# Shaping a minibinder to a redoxin surface

How can a small helical protein grip a surface made largely of loops, where exposed aromatic rings lie among acidic side chains and free backbone groups? It has to cover the greasy patches without stranding polar atoms away from water. The target here was a redoxin domain-containing protein from Bacillota, possibly a single domain of it, and the binder was 75 residues long.

Target sequence: MMLKVGDKLPRFELNDQNENIVSSDQFEGKKLLLSWHPLGFTSVCTDQMRDLAKNYEEITAKGYVPLGFSVDTQPAKFVWANSIGIDYDEIKLLSDFNPFGAYAKELGIFSEDIGASERVNILVDENGVVTWIKVYEKSEYPDFDEVLANL

Starting binder: RLFPNVSREELVLHFVAENVAAARLAKGGPLTDDDVRAAREAGRELAARLGVDLSDVDVSDPELVERLRAFVDQF

Predicted starting complex, target first:
């Protein structure tokens, strides 16, 4: 069953692009922006992650921690982040590869048809409760002004 | 097997498709069929470094090449 507004976000513990463990416990008392995409290195996914970086100051000024997610492997996240100019001090890219798509499956946003996550932006409040969620078509470039309007 | 909850098709798709997409990004333009084949081999080599044996995948299979191109173009 898919994650919905009002749900408590399930705990995660995943490697980021630099092989550091990032868990939801590290952000207790903070709001989260979880930005999911299907496959790294692709055009829309790249623009989606660059929008997190471009808007980092506004996102954090509103009390949110921005995080990118996909089932891509940790080594892929490392190469991709460097290739597209993601500053590690700002944006962590988390790998849901091992166990494969396990967190995406727990959230109900894993697509068996493509073997990857759906494209989804999720806002979570300081109590770990989902306040906004939008599922996009796989080729749809998210309107980031809409995300910002809901922070 | 290192990733027991991942089907073989999913492993092939992700390791190979990721490398095709990465080659596309690095080139900044359309890939030739030879570029796609080279990226597939690089993906198979990456899989091997992570303990996933895809050595029996036919890198010359034109159906797989077209499926990978179509898959990557969705995103």
């Amino acid at each position: 069953m898919m994650l919905k507004v009002g749900d408590k976000l399930p705990r995660f513990e995943l490697n980021d692009q630099n092989e550091n463990i990032v868990s939801s416990d590290q952000f207790e008392g903070k709001k989260l922006l979880l930005s999911w995409h299907p496959l790294g290195f692709t055009s829309v996914c790249t623009d989606q992650m660059r929008d997190l970086a471009k808007n980092y100051e506004e996102i954090t000024a509103k009390g949110y921690v921005p995080l990118g997610f996909s089932v891509d492997t940790q080594p892929a996240k490392f190469v991709w982040a460097n290739s597209i100019g993601i500053d590690y001090d700002e944006i962590k890219l988390l790998s849901d590869f091992n166990p494969f798509g396990a967190y995406a499956k727990e959230l109900g946003i894993f697509s068996e048809d493509i073997g990857a996550s759906e494209r989804v932006n999720i806002l979570v409040d300081e109590n770990g409760v989902v306040t906004w969620i939008k599922v996009y078509e796989k080729s749809e470039y998210p309107d980031f002004d809409e995300v910002l309007a809901n922070l | 097997r290192l990733f027991p909850n991942v089907s073989r098709e999913e492993l092939v798709l992700h390791f190979v498709a990721e490398n095709v997409a990465a080659a596309r990004l690095a080139k900044g333009g359309p890939l030739t069929d030879d570029d796609v084949r080279a990226a597939r081999e690089a993906g198979r080599e990456l899989a091997a470094r992570l303990g996933v044996d895809l050595s029996d995948v036919d890198v010359s299979d034109p159906e797989l090449v077209e499926r990978l191109r179509a898959f990557v173009d969705q995103f």

All structures were modelled, and every verdict on binding is a prediction from the computed interface, not a measurement.

Residues below belong to the binder unless marked as the target's. Initially, helix 1 ran across target Phe100, Phe97 and Phe41, while the C-terminal Phe75 lay near target Leu39 and Thr42. Each mutant was built from and compared with the reference, the best design up to that point.

## Phe3Thr/Phe15His/Ala17Met/Ala22His

These replacements were expected to hurt binding, and the mutant could not be placed reliably on the target. Phe3 and Phe15 had both rested on target Phe97, so losing their nonpolar rings may have mattered, although the larger side chains at 17 and 22 could also have contributed.

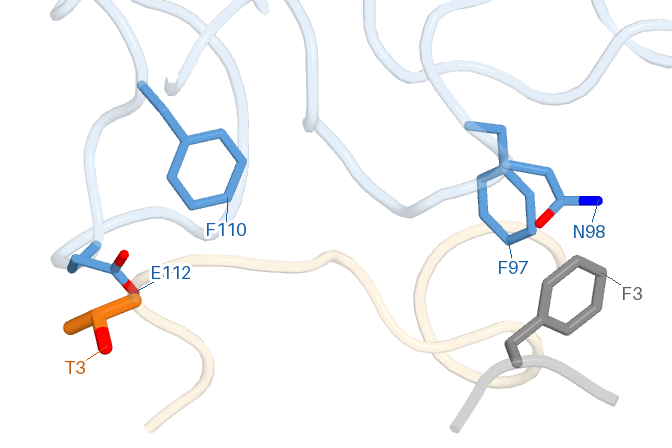
Phe3Thr laid onto the earlier pose near target Phe97 and Asn98, with the old side chain gray, the new one orange and target residues blue. Dashes in these pictures mark polar contacts in a single prediction; the text goes by what most predictions agree on, which may be fewer bonds.

## Leu25Asn

With Leu25Asn, predicted affinity decreased. Leucine in helix 1 had covered target Phe41, and a polar amide is probably a poor substitute against that ring. No dependable pose emerged.

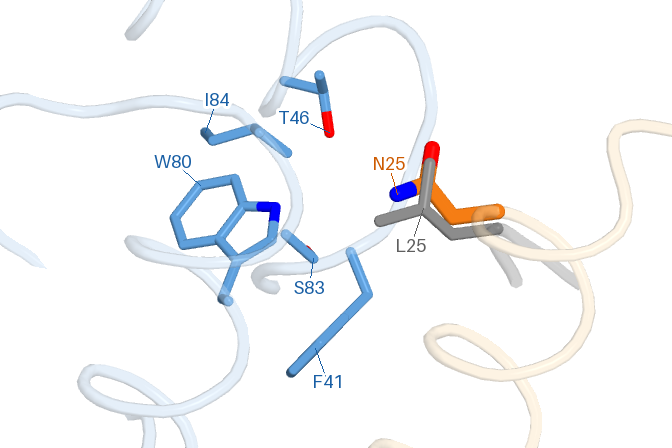
Leu25Asn beside target Phe41, Ser83 and Ile84.

## Val6Met/Ala22Trp/Gln74Asp/Phe75Asp

The predicted effect of this set was negative, and the binding mode was unresolved. Phe75 had nestled among target Pro38, Leu39, Thr42, Ile114 and Lys138, mostly nonpolar contacts that aspartate would struggle to replace. Crowding of target Phe41 by Trp22 was another possible cause.

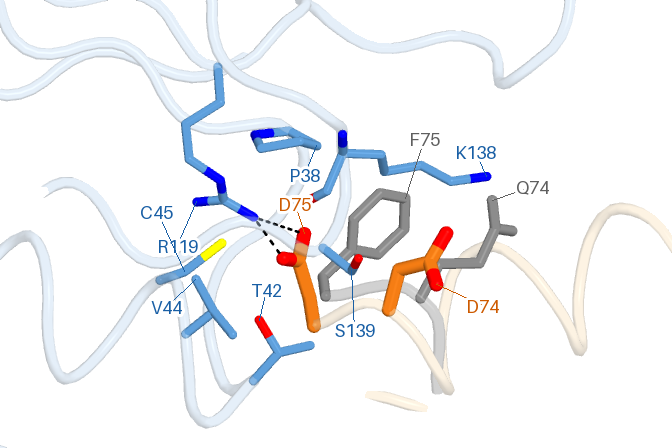
Phe75Asp and Gln74Asp near target Pro38, Thr42 and Lys138.

## Leu11His/Glu18Asp/Leu50Lys

This combination was predicted to be tolerated, with essentially no change, but its pose was uncertain and it was not kept. Leu11 and Leu50 had contributed little contact, and aspartate preserved the negative charge that Glu18 had held near target Asp72.

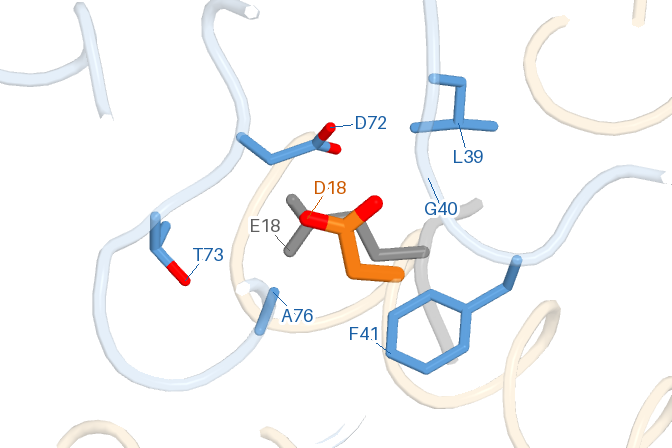
Glu18Asp near target Asp72 and Thr73.

## His14Trp/Leu25Phe

Computed binding went up with this pair, which became the reference. His14 had touched target Val71 and Phe100 and hydrogen-bonded to the target Gly115 backbone. Tryptophan gave up that bond but also reached target Leu39, Asp72, Phe97 and Ala116. Phe25 extended beyond target Phe41 to Thr46, Ser83 and Ile84. Broader nonpolar coverage plausibly explained the gain, though neither ring was tested alone.

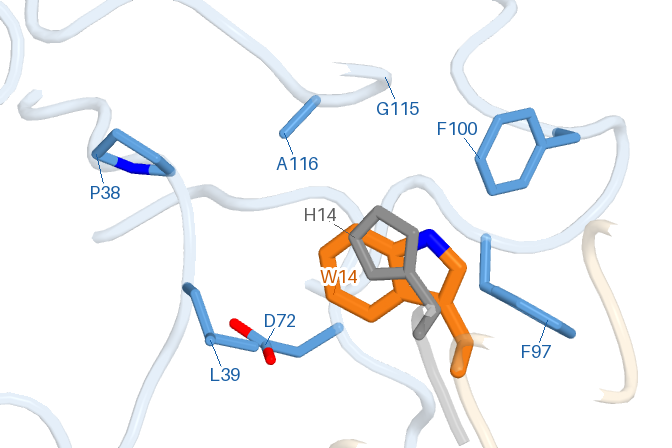
His14Trp among target Leu39, Phe97 and Phe100.

## Leu2Arg/Val6Ala/Trp14Ala/Ala48Arg

Together these were predicted to be damaging, and no trustworthy complex was obtained. Val6 and Trp14 had both covered target Phe97 and Phe100, so two alanines probably left those rings exposed. The arginines' role could not be separated out.

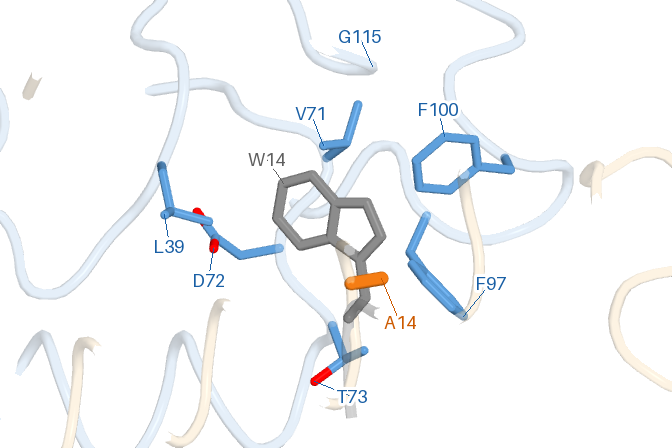
Trp14Ala near target Val71, Phe97 and Phe100.

## Glu10Gln/Leu11Gly/Ala22Val/Phe25Ala

Predicted affinity decreased for this mutant, whose placement was also doubtful. Ala25 would be too short for the patch around target Phe41, and Gly11 removed a side chain that had come to rest on target Phe97. Either loss might have contributed.

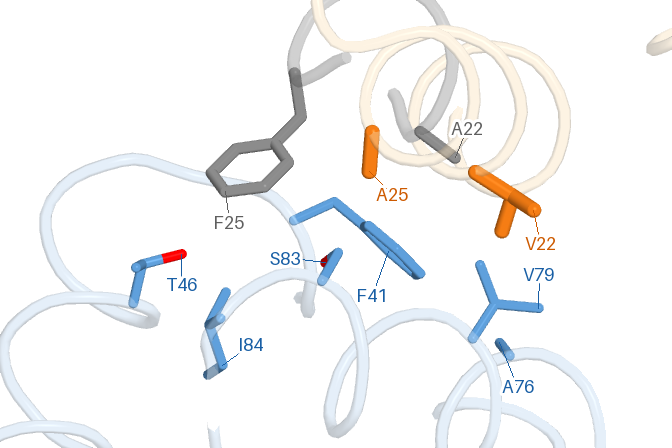
Phe25Ala and Ala22Val near target Phe41 and Ile84.

## Glu10Gln/Trp14His/Ala17Gly/Phe71Tyr

The predicted effect here was strongly positive, and the mutant became the reference. Gln10 stayed against target Phe100 while shedding a charge that, in the starting design, had sat near target Glu112. The restored His14 touched target Val71, Phe97 and Phe100, a smaller footprint than tryptophan's. Gly17 made no lasting contact, and Tyr71 only grazed target Leu39.

Relief of repulsion may have helped, but the contacts did not explain so large a gain. Gln10 had also appeared in the preceding mutant, a reminder that a group's outcome cannot be assigned to each member.

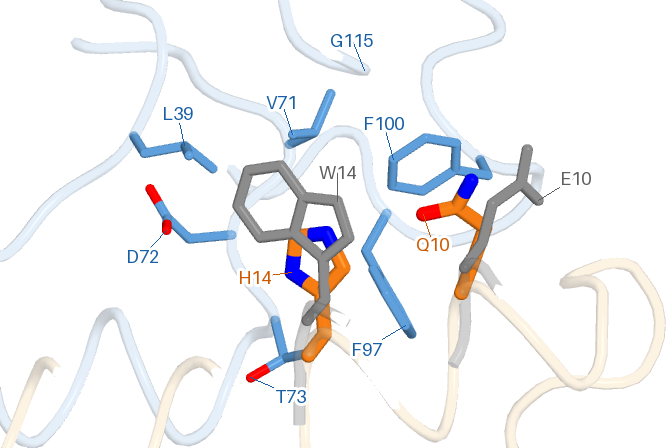
Trp14His and Glu10Gln near target Val71, Phe97 and Phe100.

## Gln74Trp

Gln74Trp was expected to hurt binding badly. Glutamine at the end of helix 3 had only brushed target Ile114 and Lys138, whereas tryptophan pressed against both. The contacts left the loss unexplained: touching more of the target was no guarantee of a better design.

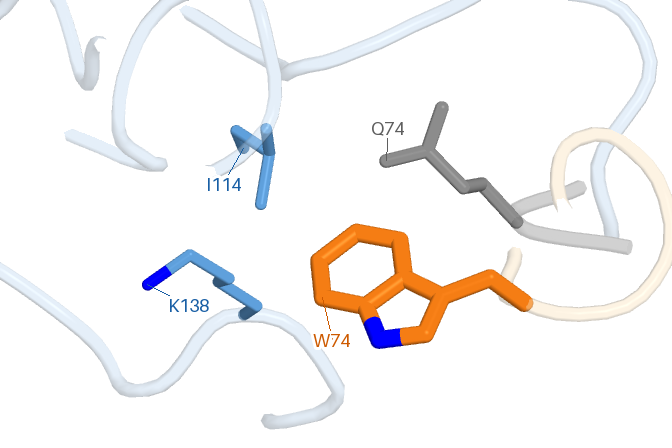
Gln74Trp beside target Ile114 and Lys138.

## Phe3Leu/Asn5Gln/His14Glu/Ala21Ser

Computed binding went down sharply with this set, and no convincing pose remained. Glu14 would bring a charge to the nonpolar patch of target Val71, Phe97 and Phe100, probably a costly move. Phe3's ring, which had lain on target Phe97 and Asn98, was lost at the same time.

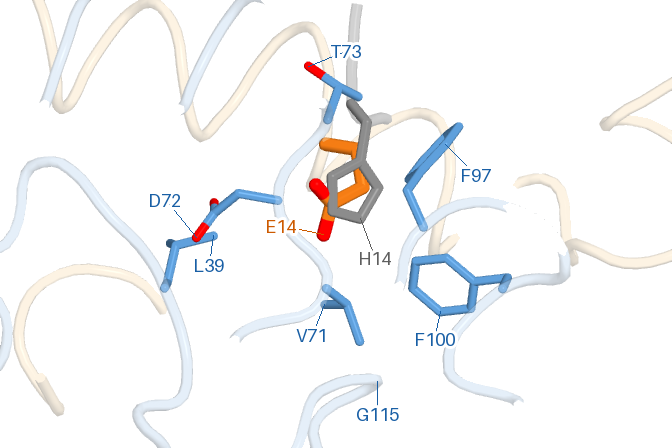
His14Glu near target Val71, Asp72 and Phe97.

## Ala22Lys/Phe75Leu

This pair was predicted to be highly damaging and gave no reliable model. Ala22 had sat against target Phe41, perhaps with little room for lysine, while leucine may have underfilled Phe75's place beside target Leu39, Gly40 and Thr42.

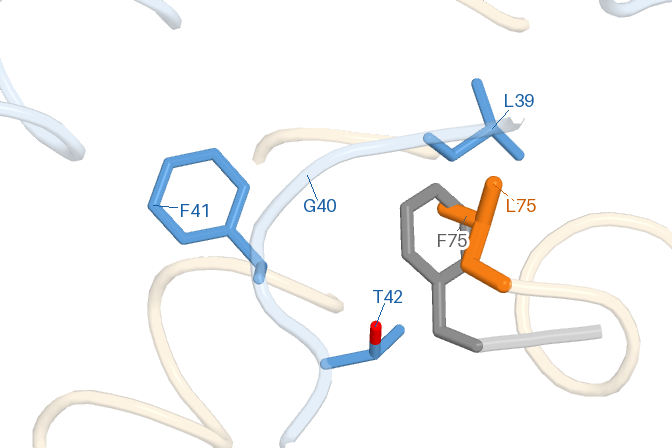
Phe75Leu laid onto the earlier pose near target Leu39, Gly40 and Thr42.

## Phe15Leu

Predicted affinity decreased steeply with Phe15Leu. Phenylalanine in helix 1 had spanned target Thr73 and Phe97, but leucine retained only Phe97. The binder shifted, and Val6 lost touch with target Phe97 and Asn98. New hydrogen bonds elsewhere did not compensate, suggesting that the flat ring helped seat the helix.

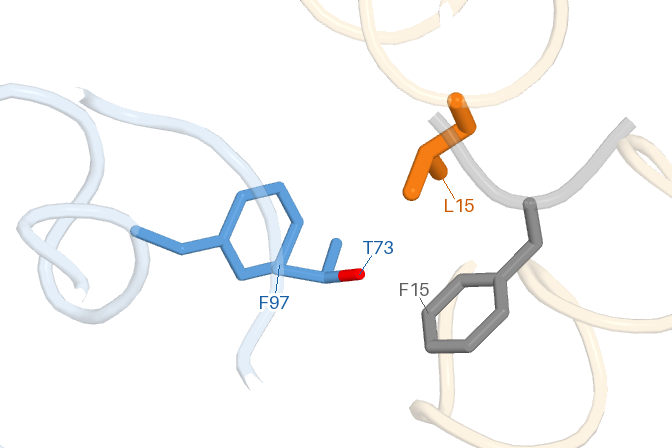
Phe15Leu beside target Thr73 and Phe97.

## Leu11Met/Leu50Arg

For this pair the predicted effect was negative. Met11 lost leucine's contact with target Phe97, while Arg50 in helix 2 still reached target Pro75, as leucine had. Uncovering the target ring was a possible cause, though not an isolated one.

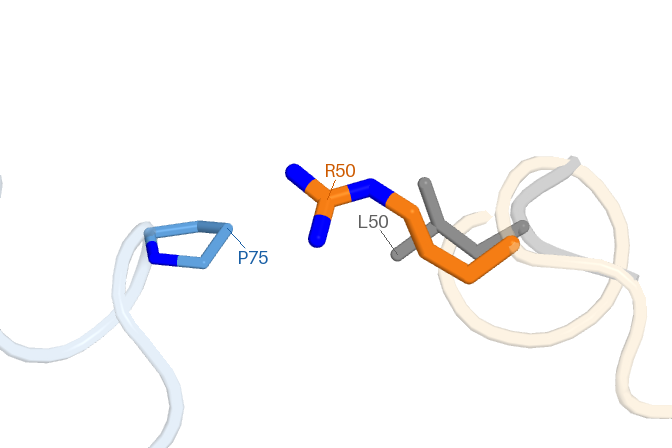
Leu50Arg beside target Pro75, with the old binder laid onto the new pose.

## Leu50Tyr

Leu50Tyr was predicted to be advantageous and was carried forward. The side chain left target Pro75 for Thr73 and Phe97, the surface Phe15 had also used. The binder shifted, letting Leu2 form a backbone hydrogen bond with target Phe100. A second ring against target Phe97 probably helped, although the repositioning may have mattered too.

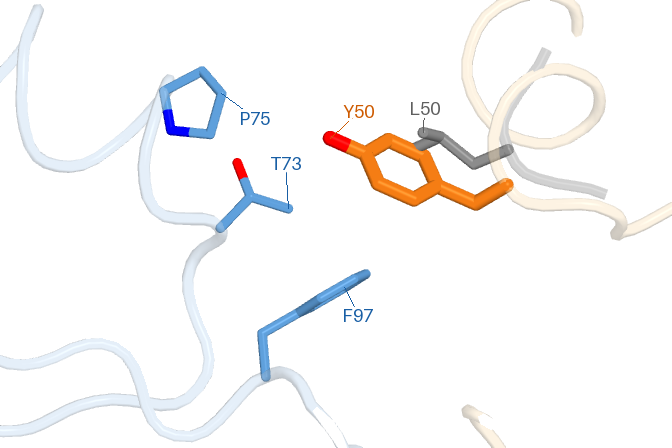
Leu50Tyr near target Thr73, Pro75 and Phe97, with the old binder laid onto the new pose.

## Arg1Gln/Leu13Phe/Ala22Gly/Phe25Leu

Computed binding went far down for this mutant. Phe25 had touched target Phe41, Trp80, Ser83 and Ile84, whereas leucine reached only Phe41, and Gly22 scarcely met that ring. Leu2's backbone bond also disappeared. These losses apparently outweighed Phe13's new contact with target Leu39.

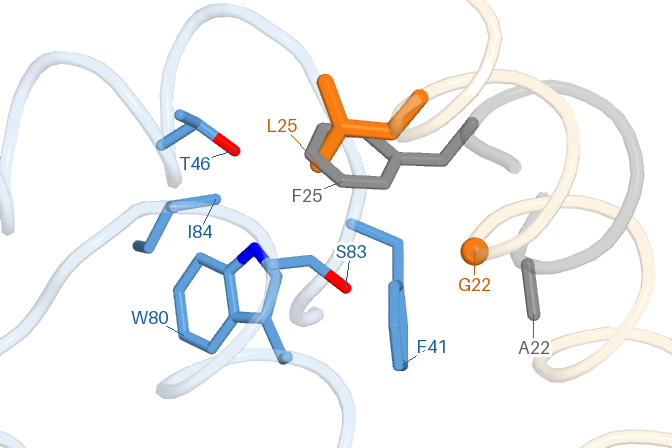
Phe25Leu and Ala22Gly near target Phe41, Trp80 and Ile84.

## Asp35Glu/Leu46Thr/Leu68Ile

This trio was expected to help, and it became the reference. None of these positions, in helices 2 and 3, steadily touched the target before or after. Ala21 gained contact with target Phe41 and Phe25 lost target Trp80. An adjustment within the binder's fold was conceivable, but the contacts offered no clear explanation.

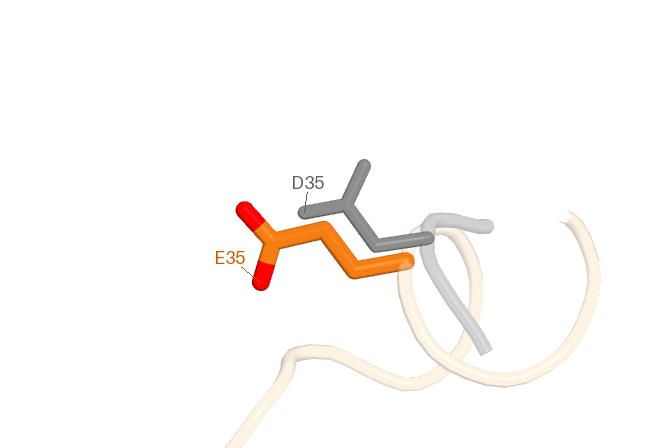
Asp35Glu, with no target residue close enough to be drawn.

## Gln10Tyr

With Gln10Tyr, predicted affinity decreased greatly. Gln10 had by then formed hydrogen bonds to both the backbone and side chain of target Glu112. Tyrosine kept the backbone bond but merely leaned on the side chain, suggesting that a slim amide suited this polar spot better.

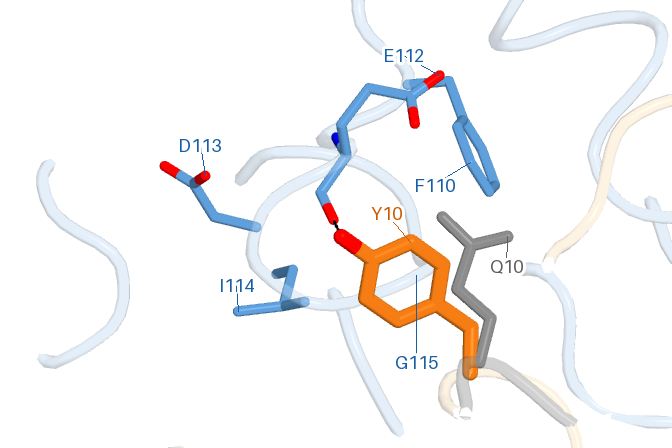
Gln10Tyr near target Glu112 and Gly115.

## The resulting design

The best design overall was the Asp35Glu/Leu46Thr/Leu68Ile mutant, which also carried Glu10Gln, Ala17Gly, Leu25Phe, Leu50Tyr and Phe71Tyr. Its predicted binding was far better than the starting binder's, and its interface was modelled with confidence.

Final binder: RLFPNVSREQLVLHFVGENVAAARFAKGGPLTDDEVRAAREAGRETAARYGVDLSDVDVSDPELVERIRAYVDQF

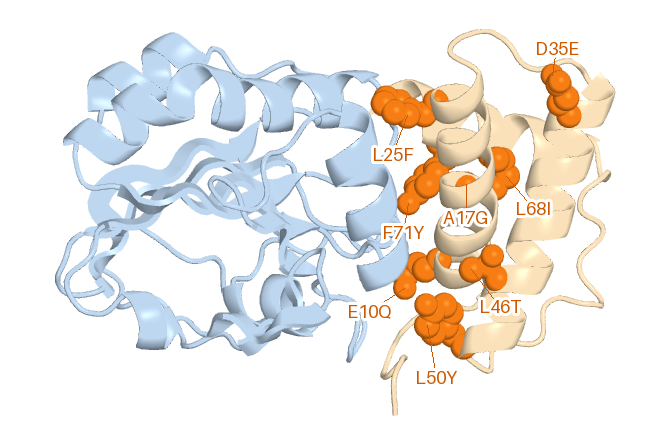
The final complex, with the target pale blue, the binder pale orange and side chains that differ from the start as orange spheres.

## What this target wants

The predictions favored aromatic cover for the target's exposed rings. Phe15 and Tyr50 against target Phe97 had the clearest support, each from a single replacement. Phe3 and His14 helped cover the area around target Phe100, while Phe25 spanned target Phe41, Ser83 and Ile84 with a small Ala22 alongside. Phe75 lay against target Pro38, Leu39 and Thr42, although it was only ever changed alongside other residues.

At the polar edges, the models favored neutral hydrogen-bonding partners: Gln10 for target Glu112, Tyr71 for the target Ile114 backbone, and main-chain pairing by Leu2, Gln74 and Phe75.

The predictions argued against leucine at 15, a polar residue at 25, and bulky rings at 10 or 74. Less directly, they discouraged charge at 14, 22 or 75 and smaller side chains at 3, 25 or 75.